# Side-chain edits in a nanobody directed at an HxlR-family regulator

The helical site on this bacterial HxlR-family transcriptional regulator posed a problem of mixed chemistry. Aliphatic side chains lay beside hydroxyl and carboxylate groups, so a binder had to cover nonpolar surface while supplying partners for the polar groups it buried. All structures were modelled, and every statement about binding came from a computed assessment of the interface, not a measurement.

Target sequence: MIKENLKKFELIEDCPVRSVLDRVGDKWSILVITILGECGTLRFNELNAVIGTISQKMLTVTLKTLEADGLISRKIYPQVPPRVEYSLTPLGESLLPAMSLLVDWALKNMPAIQASRKEYSQRKVLV

Starting nanobody (VHH) sequence: QVQLQESGGGLVQSGGSLRLSCAASRNLANAFSQGWYRQAPGNQRELVASILLLGIIVYVDSVKGRFTISRDIAENTVYLQMNSLNPEDTAVYYCKGREFSGSGEVYYWGKGTQVTVSS

Here is the predicted structure of the unmutated complex.
């Protein structure tokens, strides 16, 4: 178990774990995952409107990346014009608890972080 | 386990305002979402407004610009300020909380508060 996990991390240059963490660290990916987790199924223009600050080009790239990673599904309904809907996959749903744990850590530790930031800024003022 | 208690519902004339409150029995600041749903007679329960993880706020289109969701973390309370009310806003309004614990997802619902808008 432990040796097998260490072996996985010894293959750093194409580490699958790091590529998943890159998605979690991507601002637009997190927003899309979070919104779909609450709202369920949405169309492109609905996602664009909720985020408000994302370009259509960037939203397109983000959705393609998330679909390729298996975190969202894209469903096309055969009508004229075609209706395209997005939702989280079960894999995408499984990411929500992990994101919540990170936020919980941040909330618990924000007073200490803010105190450290204030102390650091006060030392710099004396220079 | 969390109890949610809505207040502030009632009867109001068209064009009027109401402020709903949802008090939680413990802090839900790290919850995935806290928000408001509503159900009119004969309809399915629908999202009205929600505060999501990372401070994302969502509204259903029919209330945008008229309703404002906010949160007082110190008081464990979520608010819905409802302005320019019209009769189509008449519904039972439910407070909802959604969080994850180590074993899974947990939903919390209030009992609901009636909002009635007369023409």
């Amino acid at each position: 178990m432990i040796k097998e996990n260490l072996k996985k991390f010894e293959l750093i240059e194409d580490c699958p774990v790091r590529s998943v963490l890159d998605r979690v660290g991507d601002k637009w990916s997190i927003l899309v995952i979070t919104i779909l987790g609450e709202c369920g199924t949405l169309r492109f223009n609905e996602l664009n409107a909720v985020i408000g600050t994302i370009s259509q080009k960037m939203l397109t790239v983000t959705l393609k990346t998330l679909e390729a990673d298996g975190l969202i599904s894209r469903k096309i309904y055969p009508q004229v014009p075609p209706r395209v809907e997005y939702s989280l996959t079960p894999l995408g749903e499984s990411l929500l608890p992990a994101m919540s744990l990170l936020v919980d850590w941040a909330l618990k530790n924000m007073p200490a972080i803010q105190a450290s930031r204030k102390e650091y800024s006060q030392r710099k003022v004396l220079v | 386990q969390v109890q949610l208690q809505e207040s502030g519902g009632g009867l109001v004339q068209s064009g009027g305002s109401l402020r709903l409150s949802c008090a939680a029995s413990r802090n839900l600041a790290n919850a995935f979402s806290q928000g408001w749903y509503r159900q009119a007679p004969g309809n399915q329960r629908e999202l009205v407004a929600s505060i999501l993880l990372l401070g994302i706020i969502v509204y259903v289109d029919s209330v945008k610009g008229r309703f404002t969701i906010s949160r007082d973390i110190a008081e464990n309370t979520v608010y819905l300020q409802m302005n320019s009310l019209n009769p189509e806003d008449t519904a039972v309004y439910y407070c909802k909380g959604r969080e994850f614990s180590g074993s899974g997802e947990v939903y919390y619902w209030g009992k609901g508060t009636q909002v009635t808008v007369s023409s």

Residues were numbered sequentially along each chain, not by an antibody scheme. Each design was made from the running best, initially the starting nanobody, and compared with it.

## The CDR1 and CDR2 face

The interaction made by the N30Y+F32Y+I56Y+V58F design was predicted to be far weaker than that of the running best. Binder Tyr30 gave up asparagine's hydrogen bond to target Asp104 and lay against Leu107, while Tyr32 gained a bond to the backbone of target Thr34. In CDR2, Tyr56 lost contact with target Thr34 and Ile35, and Phe58 additionally reached target Leu42. The added aromatic bulk may have disturbed the fit, but no edit could be blamed individually.

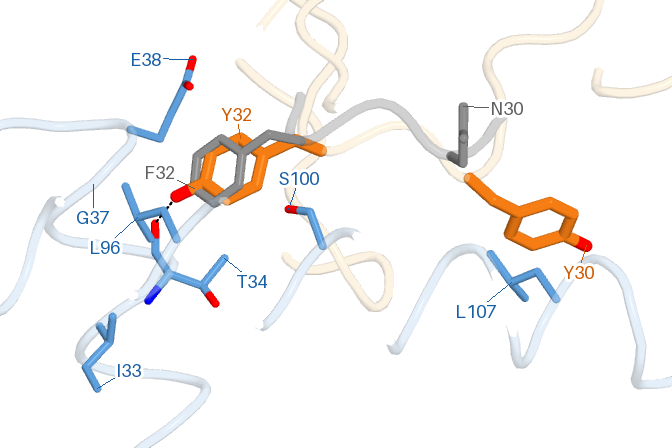
F32Y and N30Y near target Thr34, Glu38 and Leu107, with old side chains in gray, new ones in orange and target residues in blue. In every panel, a dashed line is a polar contact in that particular model; the text goes by what most predictions agree on, which may be fewer bonds.

L52F made the binder a much poorer predicted partner for the target. Its CDR2 Leu52 had rested against target Thr34, Ile35 and Glu38, whereas the phenylalanine design could not be placed reliably. A rigid ring was probably too broad for this space.

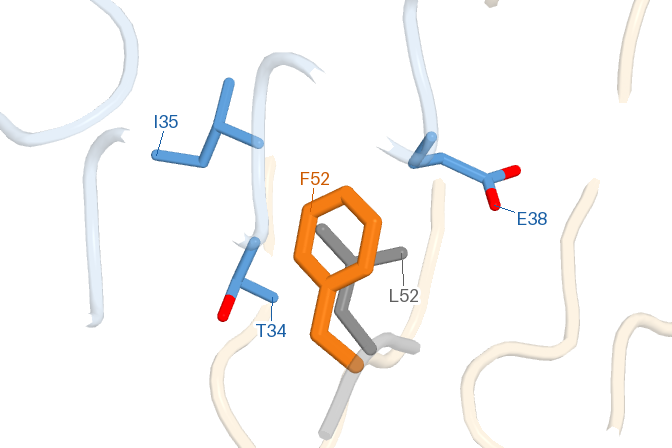
L52F beside target Thr34, Ile35 and Glu38.

Set against the running best, S50T+L53M+R98Y+F100Y was far weaker in the prediction. No dependable complex emerged. Binder Ser50 had hydrogen-bonded to target Glu38, Leu53 had touched target Met99 and Val103, and Phe100 had covered target Leu96, Pro97 and Ser100. CDR3 Arg98 had formed salt bridges with target Glu38 and Glu93, so losing its charge was one plausible cause.

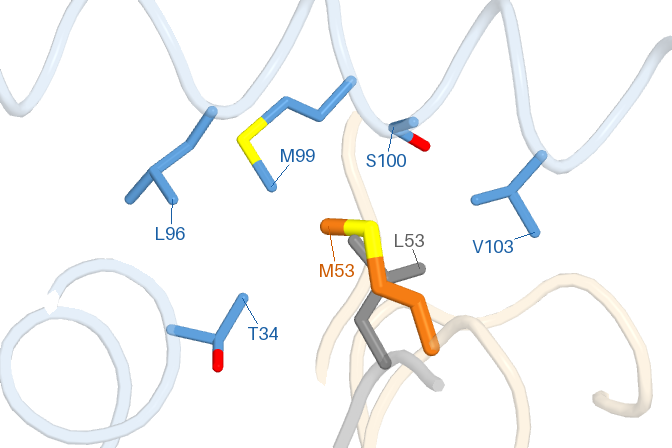
L53M near target Met99, Ser100 and Val103.

With A29I+L53F+R98Q, predicted binding came out far below the running best. The binder's position was again uncertain. Its Ala29 had only grazed target Leu107, and both that residue and Leu53 were enlarged. Neutral Gln98 could not reproduce arginine's salt bridges, although its share of the loss was not isolated.

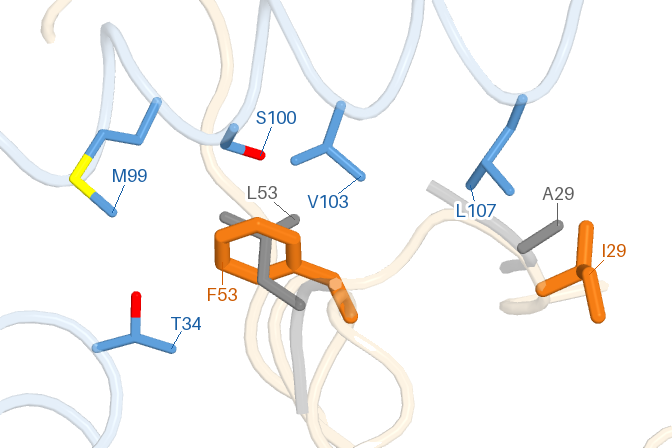
L53F and A29I near target Met99, Val103 and Leu107.

## CDR2 against the target helices

The L52S design showed sharply reduced predicted binding. No trustworthy arrangement replaced the packing of binder Leu52 on target Thr34, Ile35 and Glu38. Serine presumably offered too little nonpolar surface to cover this patch.

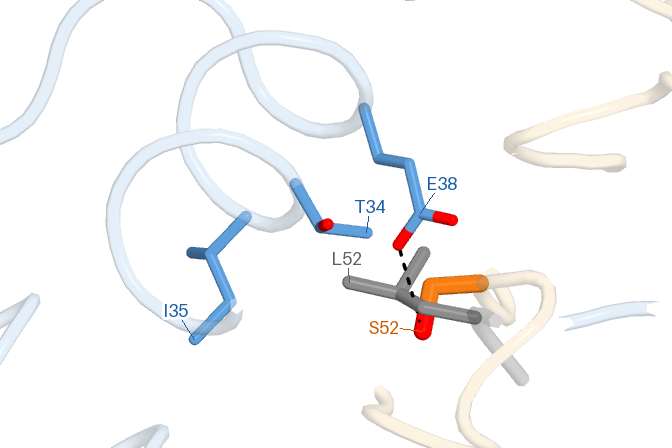
L52S beside target Thr34, Ile35 and Glu38.

Carrying L53I, the binder formed a predicted interaction that roughly matched the running best. Its Ile53 kept the contact with target Val103 but not that with Met99, which suggested that the latter mattered little. The edit was not retained.

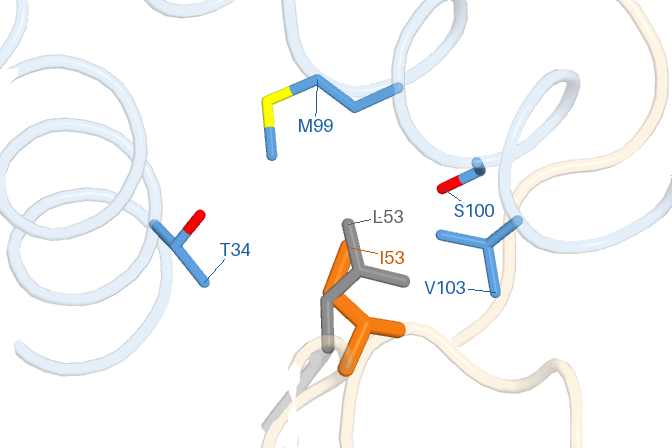
L53I near target Met99, Ser100 and Val103.

The interaction made by the L52V design gained predicted strength over the running best. Binder Val52 still met target Thr34 and Glu38 but no longer reached Ile35, and binder framework Tyr37 lost its hydrogen bond to Glu38. These losses did not explain the gain, though valine did preserve the position's aliphatic character. L52V was carried forward.

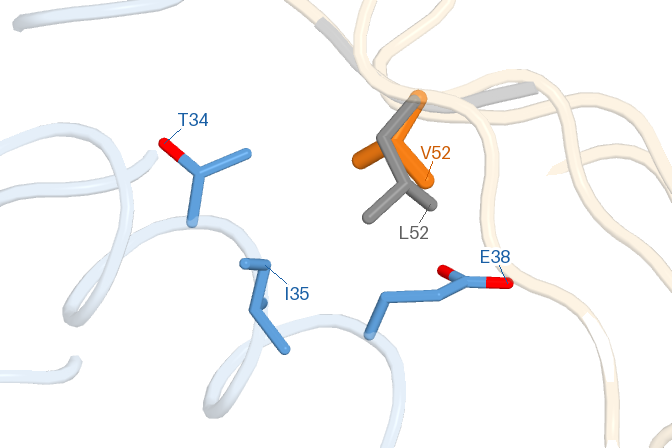
L52V beside target Thr34, Ile35 and Glu38.

L53Q+I56T+V58P+Y107N made the binder engage the target better, according to the model. Binder Leu53 had only packed against target Ser100 and Val103; glutamine kept that packing and added hydrogen bonds to the serine's side chain and backbone. Binder Thr56 retained target Ile35 while releasing Leu31 and Thr34, and binder Leu54 now touched Leu31. Pro58 covered target Val50 as well as Cys39, whereas binder position 107 made no steady contact before or after. The new polar pairing was a plausible but unisolated contributor, and all four edits entered the running best.

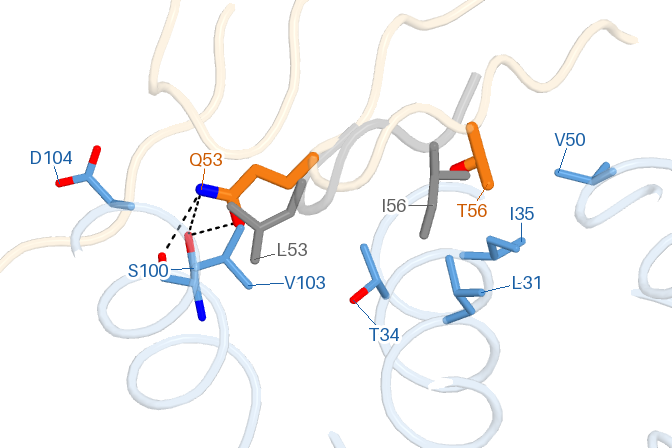
L53Q and I56T near target Ile35, Val50, Ser100 and Val103.

Relative to the running best, N30G+F32G+S50D+Q53G was computed to be far weaker. The complex could not be modelled with confidence. The glycines removed the binder's Phe32 ring from target Thr34, Glu38 and Leu96, its Gln53 bonds to target Ser100, and its marginal Asn30 contacts. Aspartate also put a negative charge where binder Ser50 had bonded to target Glu38, a likely source of repulsion.

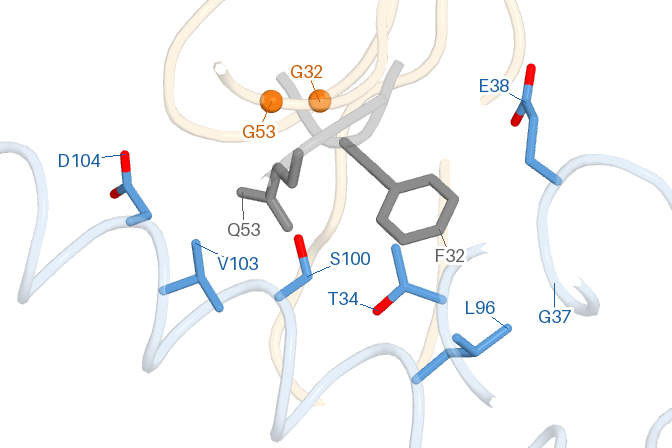
Q53G and F32G, laid onto the earlier design's pose, near target Thr34, Glu38, Leu96 and Ser100.

With F32Y+V52M+L54M, predicted binding came out stronger than for the running best. Binder Tyr32 kept its ring against target Thr34 and Leu96 and added hydrogen bonds to the backbone of Thr34 and Glu38. Binder Val52 had by then touched only Glu38, and the longer, flexible methionine also reached Thr34 and Ile35. Met54 covered target Ile30, Leu31 and Val103, as leucine had. The new bonds and fuller packing could each have helped, and the three edits were carried forward together.

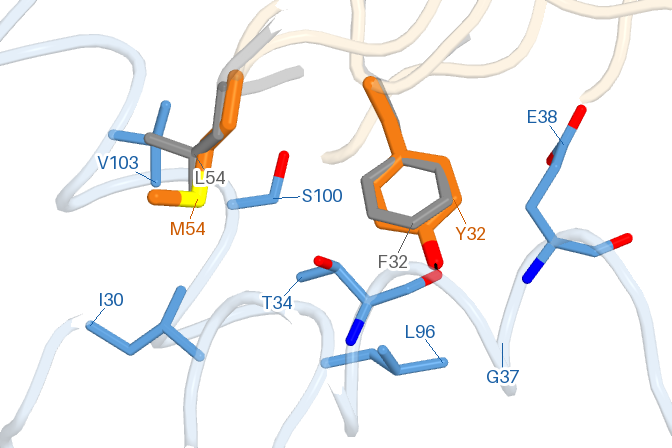
F32Y and L54M near target Ile30, Thr34, Glu38, Leu96 and Val103.

The M52P+Q53I+P58M design showed greatly reduced binding in the prediction. It lacked a credible placement on the target. Proline shortened the binder side chain that had covered target Thr34, Ile35 and Glu38, and may have distorted CDR2. Binder Ile53 could not supply glutamine's bonds to target Ser100, and Met58 replaced a compact ring that had rested on target Cys39 and Val50.

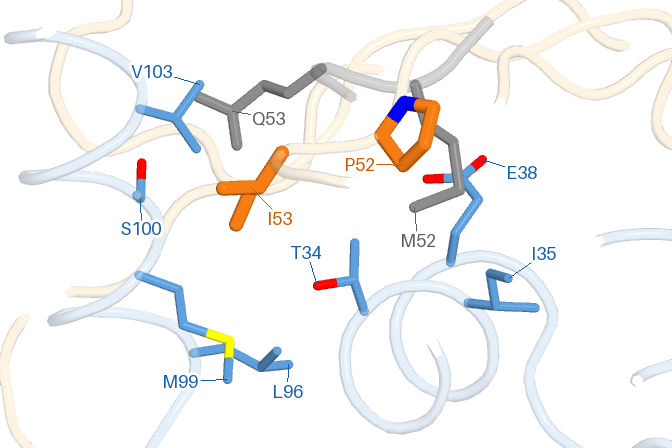
Q53I and M52P near target Thr34, Ile35, Glu38 and Ser100.

## CDR3 and the surroundings of target Glu38

Carrying N30Y+Y32F+P58D+R98K, the binder formed a far weaker predicted interaction than the running best. Its Lys98 kept the salt bridge to target Glu38 but lost arginine's bond to the Gly37 backbone, and Phe32 lost tyrosine's backbone bonds. Binder Asp58 no longer covered target Val50, and framework Leu47 left target Cys39. Binder Tyr30 added contact with target Lys108, which apparently did not offset these losses.

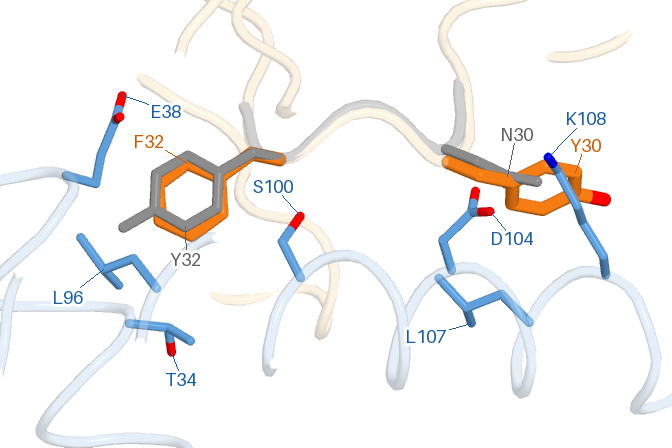
Y32F and N30Y near target Thr34, Glu38, Leu107 and Lys108.

The interaction made by the R98P design lost much predicted strength against the running best. No reliable complex was obtained. Proline could replace neither binder Arg98's salt bridge to target Glu38 nor its bond to the Gly37 backbone, and may also have strained the base of CDR3.

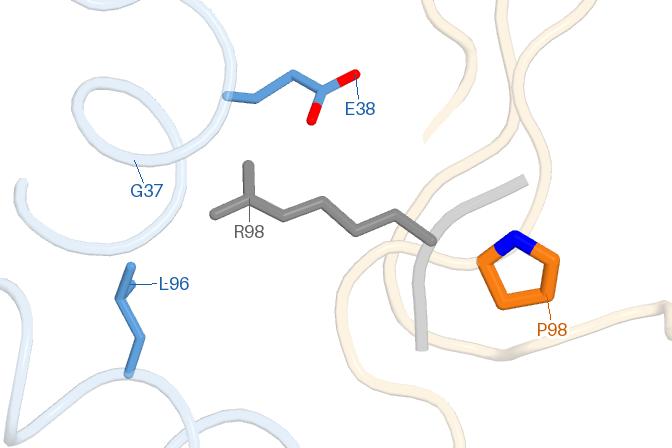
R98P, laid onto the earlier design's pose, near target Gly37, Glu38 and Leu96.

R98G made the binder's predicted hold on the target much worse. Its Gly98 made no steady contact, although binder Lys96 took up a salt bridge with target Glu38 and Tyr37 bonded to that residue's backbone. The shortfall despite these substitutes suggested that arginine's placement mattered as well as its charge.

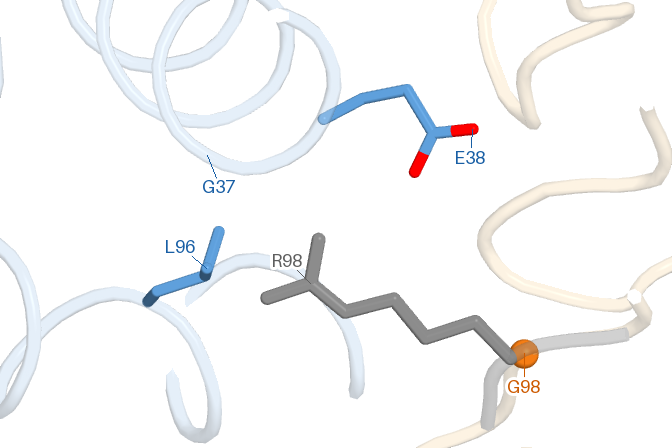
R98G near target Gly37, Glu38 and Leu96.

Compared with the running best, Y32F+S33T+T56A+R98K was predicted to be far weaker. This time binder Lys98 reproduced arginine's contacts with both target Gly37 and Glu38, and Thr33 kept serine's bond to Glu38. Binder Phe32, however, lost its backbone bonds and its contact with target Leu96, while Ala56 lost target Val50. The decline therefore could not be assigned to lysine alone.

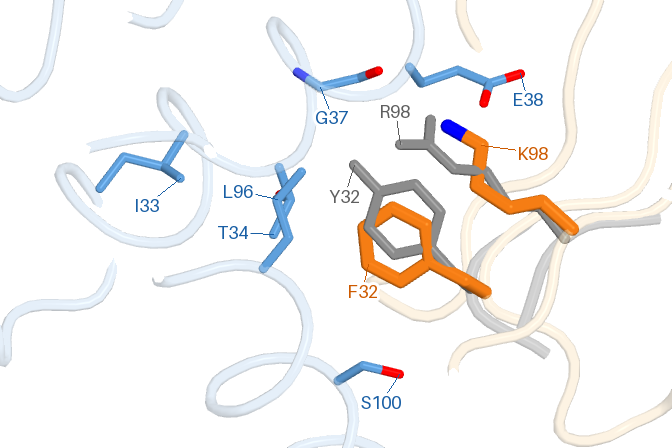
Y32F and R98K near target Thr34, Gly37, Glu38 and Leu96.

## CDR1 and its neighbours

With N30Y+S33F+M54F+S101W, computed binding came out far weaker than for the running best. The binder's orientation was unresolved. Rings replaced its Asn30 at target Leu107, Met54 at target Ile30, Leu31 and Val103, and Ser101, which had only brushed target Leu101. Binder Phe33 also lacked the hydroxyl that had bonded to target Glu38. Crowding and that lost bond were both possible causes.

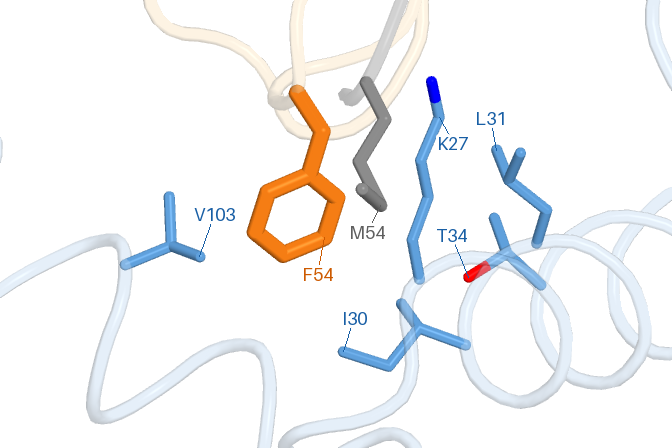
M54F near target Ile30, Leu31 and Val103.

The Y32E design showed reduced predicted binding. Binder Glu32 hydrogen-bonded to target Ser100 but gave up tyrosine's backbone bonds and its packing on target Thr34 and Leu96. Binder Asn30 and Gln53 also lost packing, on target Leu107 and Ser100 respectively. The new polar contact seemed only a partial substitute for the ring.

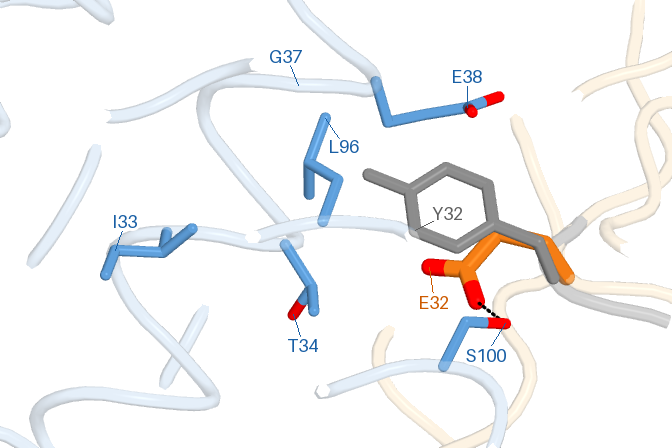
Y32E near target Thr34, Glu38, Leu96 and Ser100.

Carrying Y32S, the binder formed a predicted interaction far weaker than that of the running best. Its Ser32 lost the tyrosine contacts and merely skimmed target Ser100. The same neighbouring packing disappeared, as did that of binder Thr56 on target Ile35. A hydroxyl was apparently of little use without the ring's reach and surface.

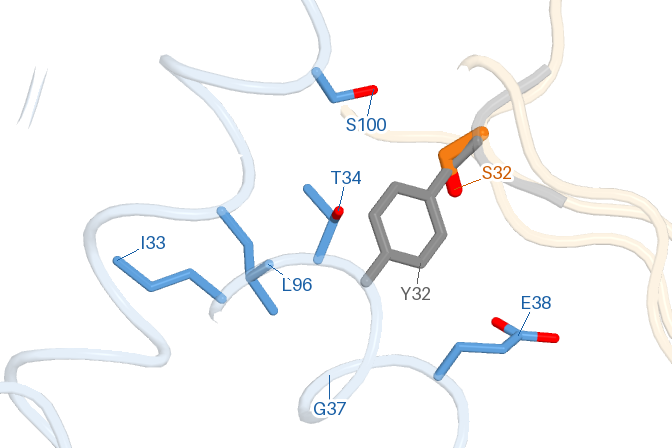
Y32S near target Thr34, Glu38, Leu96 and Ser100.

## The complete interface

The best design overall carried F32Y+L52M+L53Q+L54M+I56T+V58P+Y107N relative to the start. Its interface was modelled confidently, and its predicted binding was far stronger than that of the starting nanobody.

Final sequence: QVQLQESGGGLVQSGGSLRLSCAASRNLANAYSQGWYRQAPGNQRELVASIMQMGTIPYVDSVKGRFTISRDIAENTVYLQMNSLNPEDTAVYYCKGREFSGSGEVNYWGKGTQVTVSS

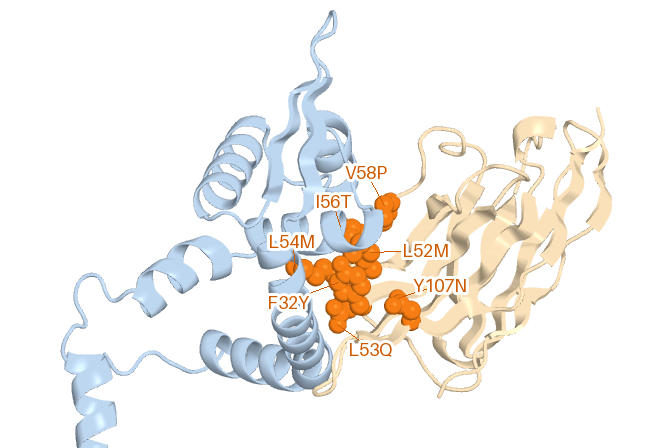
The whole final complex, with the target in pale blue, the binder in pale orange and side chains that differ from the start as orange spheres.

The predictions favored polar partners around target Glu38, namely the small hydroxyl side chains of binder Ser33 and Ser50 and the positive charge of Arg98, which also bonded to the target Gly37 backbone. They favored tyrosine at binder position 32, packing on target Thr34 and Leu96 while bonding to the backbone, and a hydrophobic, nonaromatic side chain such as valine or methionine at position 52. With support only from combined edits, they also favored binder Gln53 against target Ser100, Met54 over target Ile30, Leu31 and Val103, and compact Thr56 and Pro58 near target Ile35, Cys39 and Val50. Binder Phe100 remained over target Leu96, Pro97 and Ser100.

The clearest edits to avoid were phenylalanine or serine at binder position 52, glutamate or serine at 32, and glycine or proline at 98. Designs that introduced several aromatic rings at once also fared poorly in the predictions.